Scientist: The target is a DUF4326 domain-containing protein from Mycobacteriaceae, possibly just one domain of it: MPERIQRKRTKGWKTPMCSCGCGTPARYVGRPGKWGNPFQVIETTPGHWSVIDENDVDYTEPPGGWTNKQRAMWKATGLYHNELVQWSEKHMMLPELRGHDLVCWCPLDSPCHADVLLHHANWDDAHA

The starting binder is a nanobody, numbered sequentially along its chain: EVQLVESGGGLVQAGGSLRLSCVASGIRIYFLMLAWYRQPPGNERDWVATIFRNPTDYADSVKGRFTVSRDNAKNTLYLQMNSLEPEDTATYYCWDYFSMIWGQGTLVTVSS

Modelled complex:
Amino acid sequence: MPERIQRKRTKGWKTPMCSCGCGTPARYVGRPGKWGNPFQVIETTPGHWSVIDENDVDYTEPPGGWTNKQRAMWKATGLYHNELVQWSEKHMMLPELRGHDLVCWCPLDSPCHADVLLHHANWDDAHA
Amino acid sequence: EVQLVESGGGLVQAGGSLRLSCVASGIRIYFLMLAWYRQPPGNERDWVATIFRNPTDYADSVKGRFTVSRDNAKNTLYLQMNSLEPEDTATYYCWDYFSMIWGQGTLVTVSS
Repeated sequence: MPERIQRKRTKGWKTPMCSCGCGTPARYVGRPGKWGNPFQVIETTPGHWSVIDENDVDYTEPPGGWTNKQRAMWKATGLYHNELVQWSEKHMMLPELRGHDLVCWCPLDSPCHADVLLHHANWDDAHA
Repeated sequence: EVQLVESGGGLVQAGGSLRLSCVASGIRIYFLMLAWYRQPPGNERDWVATIFRNPTDYADSVKGRFTVSRDNAKNTLYLQMNSLEPEDTATYYCWDYFSMIWGQGTLVTVSS
């Protein structure tokens, strides 16, 4: 089963080889690449998080922001899903991710757009 | 087709515990963003908890008392409910965000 892997900032950390046996490293799907999540979680005031896109459009629902960062991360993940399902050419691009482990910065116990990509890239295996 | 079937509801006294199950078919739950919702008698469905692979989130009213989990080998989503209160009385549904499919629901009644 392909997995999400958290990229670390620690000195010496290296992207692991993809567990599929393809002979290449796991695929980075964060920003600034084409698979990156344009819906960013930003601490706009101390202890309060907002979700803002690349065009500074604000998707934050509670006034002043969420006090729980995880709630903002869930929102950003859902927005990514909604954009991805509207992508008319997604079937042409998603095969490059099928069966591969995906790398992003998000902690493994936090929601991440990489898990949305895992679902959509492996659709046939999930429904087989 | 994707189908979700809940079970494990029943009558329980306040302070008690109950575990609900949601068995999925037609898709592997490993890839799903799944949630529990509940509908109290005469009210609308309220969100309870969500799980997407490993991360979980909970409504404030149940946090610390309820735990969502899954067993990929059994293709089953669970809701462990502890320290039940009469306000937890509802029909509980599982929901798949990606297929937009509800289960049929399972009734939980918490008596005082």

How does it sit?

Colleague: All structures and binding changes here are computed, not measured. The binder's CDR1 lies against target Met1, Pro2 and the stretch from His119 to His127. CDR2 covers target Trp74, Asp109 to Pro111, and Asp115, while binder Asp57 and Asp60 form salt bridges with target Arg71. In CDR3, Phe98 rests on target His81 and His119.

Scientist: Should the variant with Phe31Tyr, Thr50His, Arg53Tyr and Asn54Arg bind worse than the start, our working design?

Colleague: Yes, it is predicted to bind worse. The swaps remove Arg53's salt bridge to target Asp115 and enlarge residue 50 against target Trp74. Either could hurt, but the variant has no reliable placement, and no single swap can be blamed.

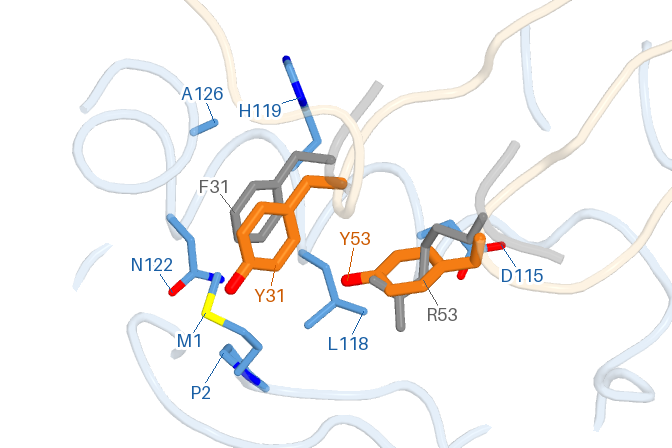
Phe31Tyr and Arg53Tyr near target Met1, Asp115 and His119, with old side chains gray, new ones orange and target residues blue. Each close-up shows one of several predicted models, with close polar atoms joined by dashes; only those that persist from model to model count as bonds in the text.

Scientist: Pro55Leu with Ala59Tyr binds about as well as the working design. True or false?

Colleague: False; the prediction is weaker binding. Binder Pro55 sits against the target's Asp109 to Pro111 loop, while Ala59 makes no steady contact. Leucine may be too bulky there, but the new pose is uncertain and the tyrosine could also matter.

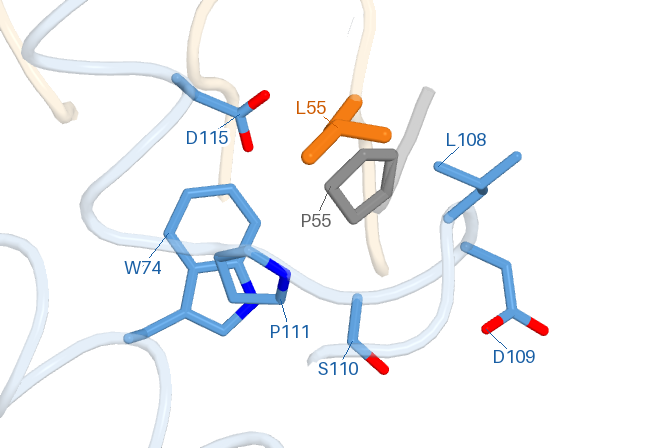
Pro55Leu beside target Asp109, Ser110 and Pro111.

Scientist: Is the Thr56Ala variant a stronger binder?

Colleague: No, it is predicted to be weaker, with no dependable pose. Binder Thr56 only grazes target Trp74, so its contacts don't explain the loss.

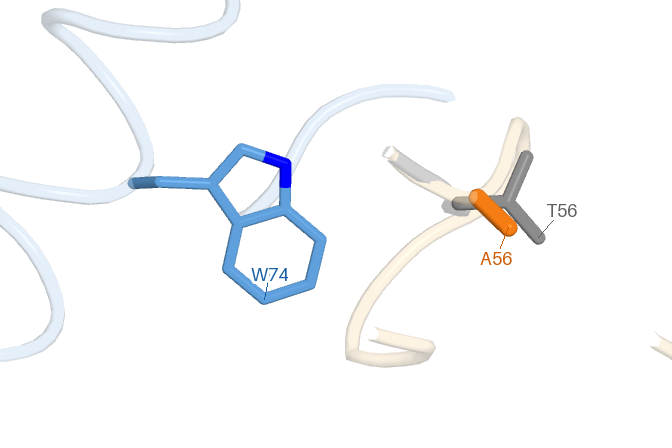
Thr56Ala near target Trp74, with the variant overlaid on the earlier design's pose.

Scientist: Should Tyr30Ser with Tyr58Phe bind worse?

Colleague: Yes, worse in the model. Binder Tyr30 lies on target Met1 and hydrogen bonds to the Pro2 backbone, which serine may not reach. Tyr58 bonds to target Arg71 through its backbone, which phenylalanine retains. With the variant's placement unclear, the cause stays open.

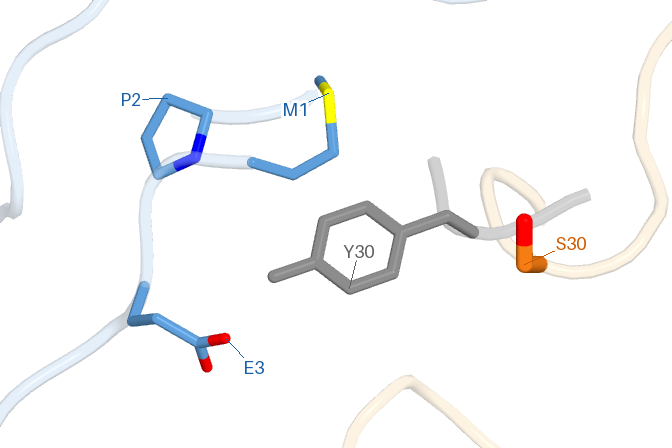
Tyr30Ser beside target Met1, Pro2 and Glu3.

Scientist: Suppose I claim that Pro55Ala and the working design bind about equally.

Colleague: False; it is predicted to bind far better and becomes the working design. Binder Ala55 keeps target Ser110 and Pro111 and trades Asp109 for Trp74. Binder Phe31 gains target Leu118 but loses its backbone hydrogen bond to His119. A small side chain without proline's backbone constraint may let CDR2 settle more closely.

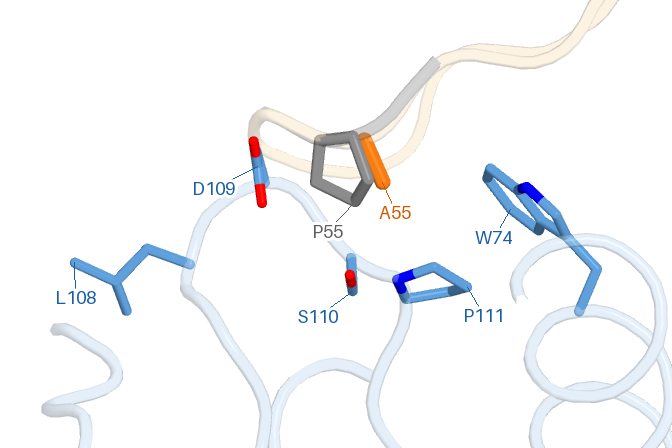
Pro55Ala with target Trp74, Ser110 and Pro111.

Scientist: Does Met33Ala make a stronger binder than that?

Colleague: No, the computed binding is far weaker, and the pose becomes unreliable. Binder Met33 reaches target Trp74, and a lone methyl probably leaves a gap beside that large ring.

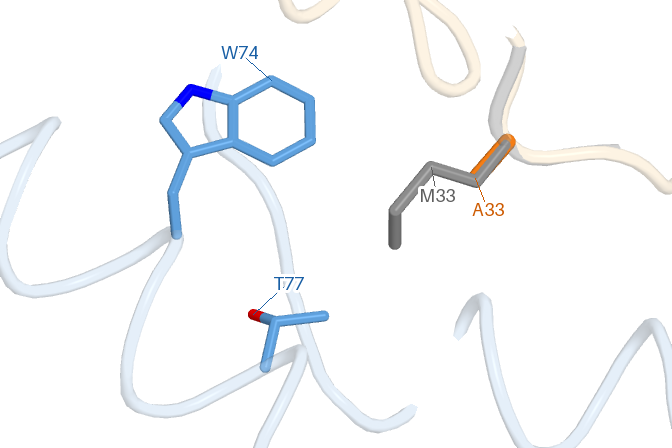
Met33Ala near target Trp74 and Thr77, with the variant overlaid on the earlier design's pose.

Scientist: Would you expect Tyr30Pro with Phe98Pro to bind worse?

Colleague: Yes, far worse by prediction, with no clear placement. The binder gives up rings that rest on target Met1 and on target His81 and His119. Proline also restricts the backbone, so either loop might be distorted.

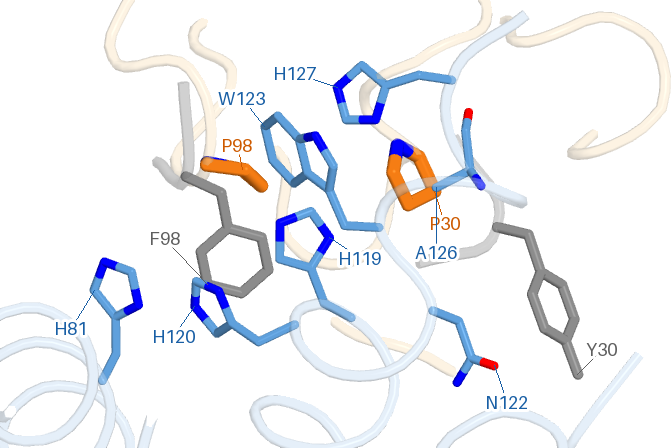
Phe98Pro and Tyr30Pro with target His81, His119 and Ala126, the variant overlaid on the earlier design's pose.

Scientist: True or false: Phe52Thr with Asn54Ala leaves binding about unchanged.

Colleague: False; predicted binding is far worse. Binder Phe52 spans target Trp74, Thr77, Asp115 and Val116, whereas threonine keeps only Trp74. Residue 54 skims the target either way. Binder Ala55 loses Trp74, and Phe31 and Met33 shift their contacts. A small polar residue may suit this largely nonpolar patch poorly, though the swaps aren't separated.

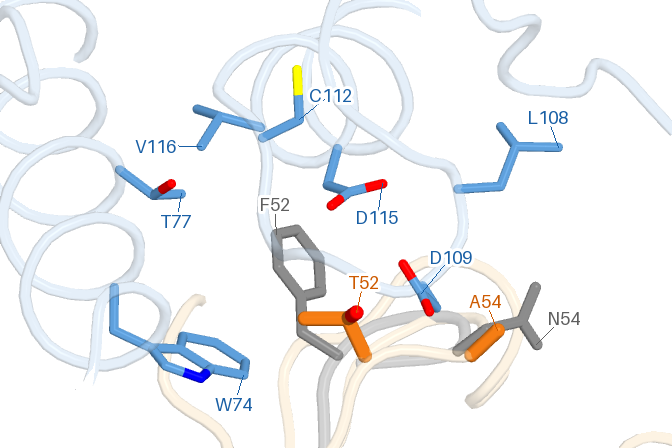
Phe52Thr and Asn54Ala with target Trp74, Leu108, Asp115 and Val116.

Scientist: Is the variant with Arg28Ser, Tyr30Arg, Arg53Asn and Asn54Arg stronger?

Colleague: Yes, it is predicted to be stronger, and all four swaps enter the working design. Binder Ser28 lets go of target Met1 and Asp125 but keeps the backbone hydrogen bond with Ala126. Arg30 preserves the tyrosine's contacts with target Met1 and Pro2. Asn53 hydrogen bonds to target Asp115 in place of the salt bridge, and Arg54 now lies against target Leu108, plausibly through its long aliphatic stem. The gain belongs to the set.

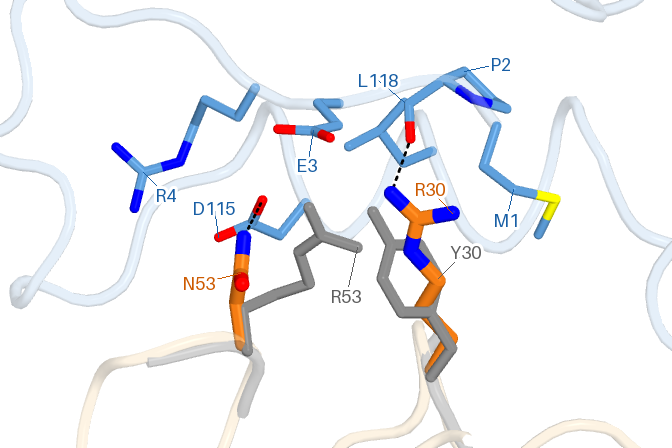
Arg53Asn and Tyr30Arg with target Met1, Pro2 and Asp115.

Scientist: Should Asp57Gly bind worse than this working design?

Colleague: Yes, the model has it far worse, without a trustworthy pose. Binder Asp57 pairs with target Arg71 and touches Trp74. Glycine offers neither charge nor side chain, and may also loosen the backbone.

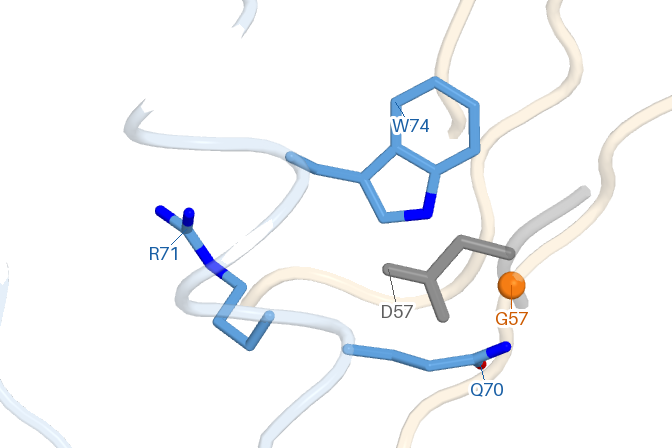
Asp57Gly near target Gln70, Arg71 and Trp74.

Scientist: My claim is that Phe98Val binds about equally well. Is that true?

Colleague: No, it is expected to bind far worse. Binder Phe98 bridges target His81 and His119. Valine keeps His119 and picks up Trp123 but loses His81, suggesting that the ring's reach matters.

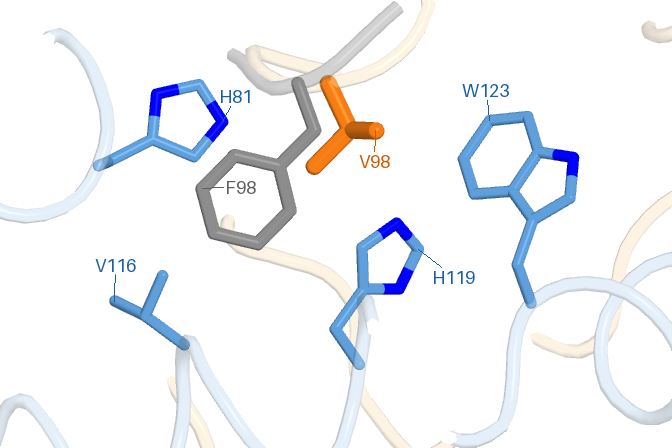
Phe98Val among target His81, His119 and Trp123.

Scientist: Is Phe31Tyr with Met33Trp a stronger binder?

Colleague: Yes, stronger in the prediction, so both join the working design. Binder Tyr31 keeps target Pro2, Leu118 and His119, adds Asn122, and hydrogen bonds to the Pro2 backbone, as binder Arg30 loses that bond. Trp33 extends from target Trp74 to Thr77 and Gly78, where the missing side chain plausibly leaves room for a broad ring. Binder Phe98 also gains target Val116. Either swap could be responsible.

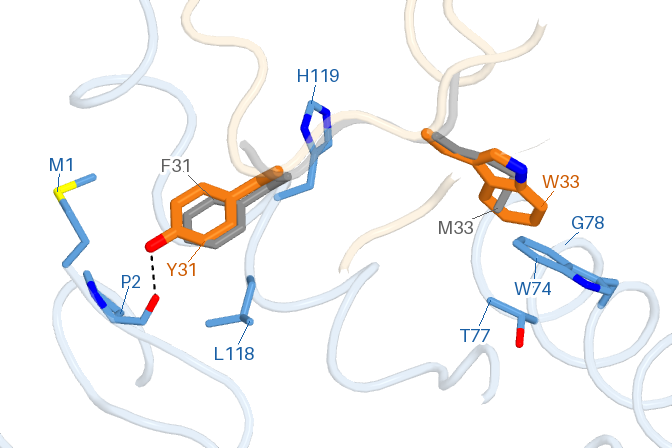
Phe31Tyr and Met33Trp with target Pro2, Trp74, Gly78 and His119.

Scientist: Should Phe52Val bind worse?

Colleague: No, it is predicted to bind about the same, and the working design keeps Phe52. Valine holds target Trp74 and Asp115, loses Thr77 and Val116, and gains Pro111. So a ring isn't essential here. Valine's nonpolar character, or binder Trp33 now covering target Thr77, may explain the contrast with the threonine variant.

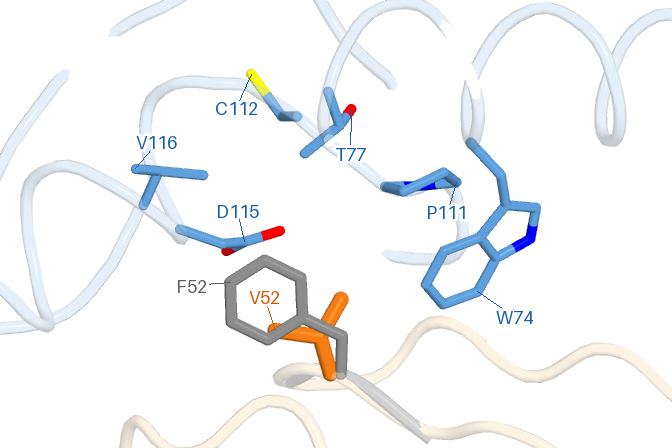
Phe52Val among target Trp74, Pro111 and Asp115.

Scientist: Leu32Ser, Trp33Tyr, Phe52Leu and Tyr97Phe together bind about like the working design. True or false?

Colleague: False; they are modelled as binding worse. Binder Tyr33 keeps only target Trp74, and Leu52 only Trp74 and Asp115, so neither covers Thr77. Phe97 eases off target His81, while residue 32 remains marginal. Binder Ile27 also loses target Ala126 and His127, and Ser28 its backbone bond. The losses are too widespread to assign to one swap.

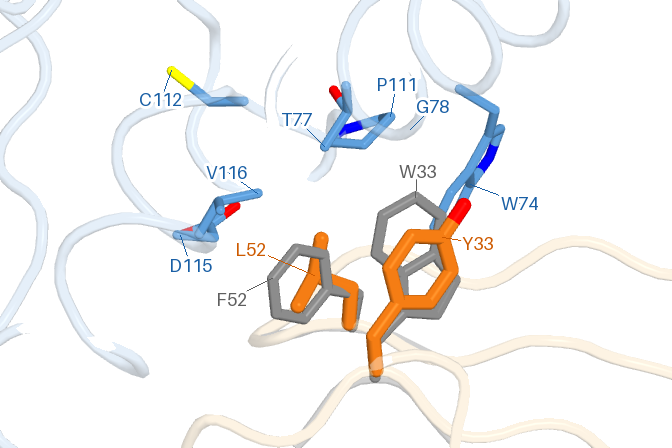
Phe52Leu and Trp33Tyr with target Trp74, Thr77, Gly78 and Asp115.

Scientist: Is Tyr97Phe alone stronger than the working design?

Colleague: No, the predictions are about equivalent, and Tyr97 stays. Both rings rest on target His81, so the hydroxyl seems to add little.

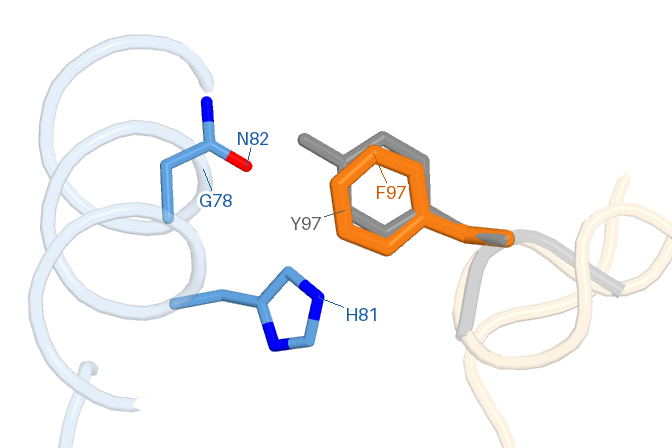
Tyr97Phe beside target Gly78, His81 and Asn82.

Scientist: Do you expect Arg30Val to bind worse?

Colleague: No, computed binding is about the same, and Arg30 stays. Valine lies on target Met1 as arginine does, which suggests that nonpolar contact matters more than charge here.

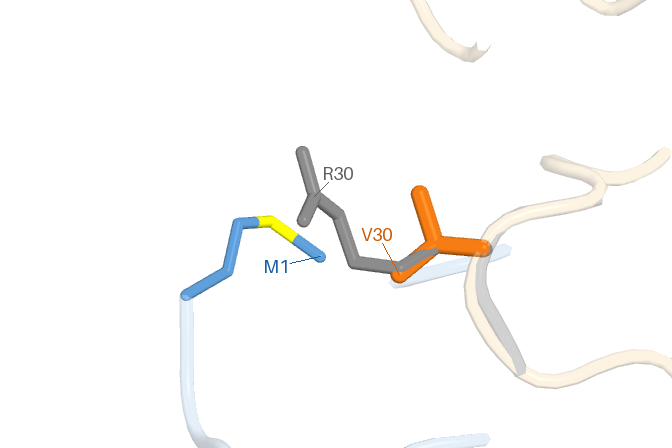
Arg30Val beside target Met1.

Scientist: True or false: Asp57Glu with Phe98His binds about as well as the working design.

Colleague: False; it is predicted to bind worse. Binder Glu57 preserves the salt bridge to target Arg71 and the Trp74 contact. His98 hydrogen bonds to target His119 and touches Trp123 but loses His81 and Val116. That echoes Phe98Val and points toward position 98, although glutamate's extra length may contribute.

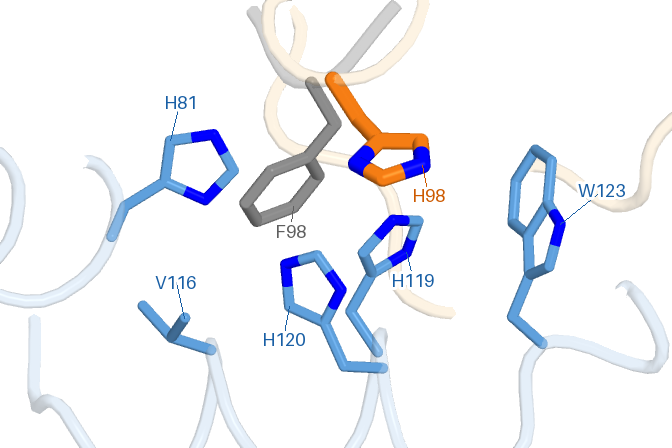
Phe98His among target His81, Val116, His119 and Trp123.

Scientist: Which design comes out best overall?

Colleague: The one carrying Arg28Ser, Tyr30Arg, Phe31Tyr, Met33Trp, Arg53Asn, Asn54Arg and Pro55Ala. It is predicted to bind far better than the start, with a confidently modelled interface. Its sequence is: EVQLVESGGGLVQAGGSLRLSCVASGISIRYLWLAWYRQPPGNERDWVATIFNRATDYADSVKGRFTVSRDNAKNTLYLQMNSLEPEDTATYYCWDYFSMIWGQGTLVTVSS

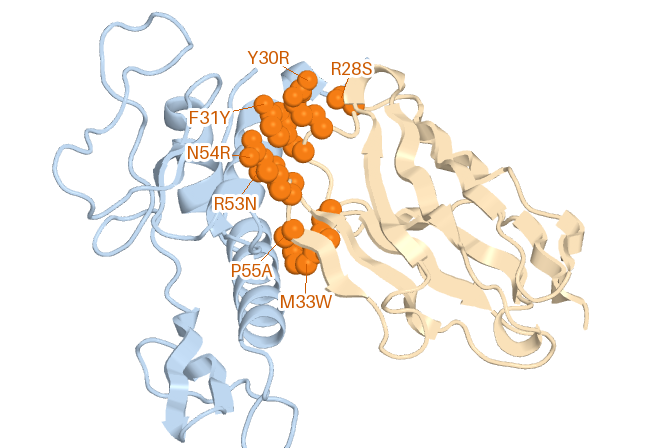
The final complex, with the target pale blue, the binder pale orange and side chains that differ from the start as orange spheres.

Scientist: What does this target want from a binder?

Colleague: The predictions favor nonpolar cover around target Trp74: a large side chain at binder position 33, phenylalanine or valine at 52, and a small alanine at 55 beside target Ser110 and Pro111. They favor an acid at binder 57 facing target Arg71, and phenylalanine at 98 spanning target His81 and His119, with either tyrosine or phenylalanine at 97.

The best design also has Tyr31 bonding to the target's Pro2 backbone, Asn53 bonding to target Asp115, and Arg54 on target Leu108, though each arrives with other swaps. Binder position 30 accepts arginine or valine against target Met1.

The predictions argue against alanine at binder 33 or 56, glycine at 57 and valine at 98. Prolines at 30 and 98, threonine at 52, leucine at 55 and histidine at 98 also look unfavorable, but only on the evidence of combined swaps.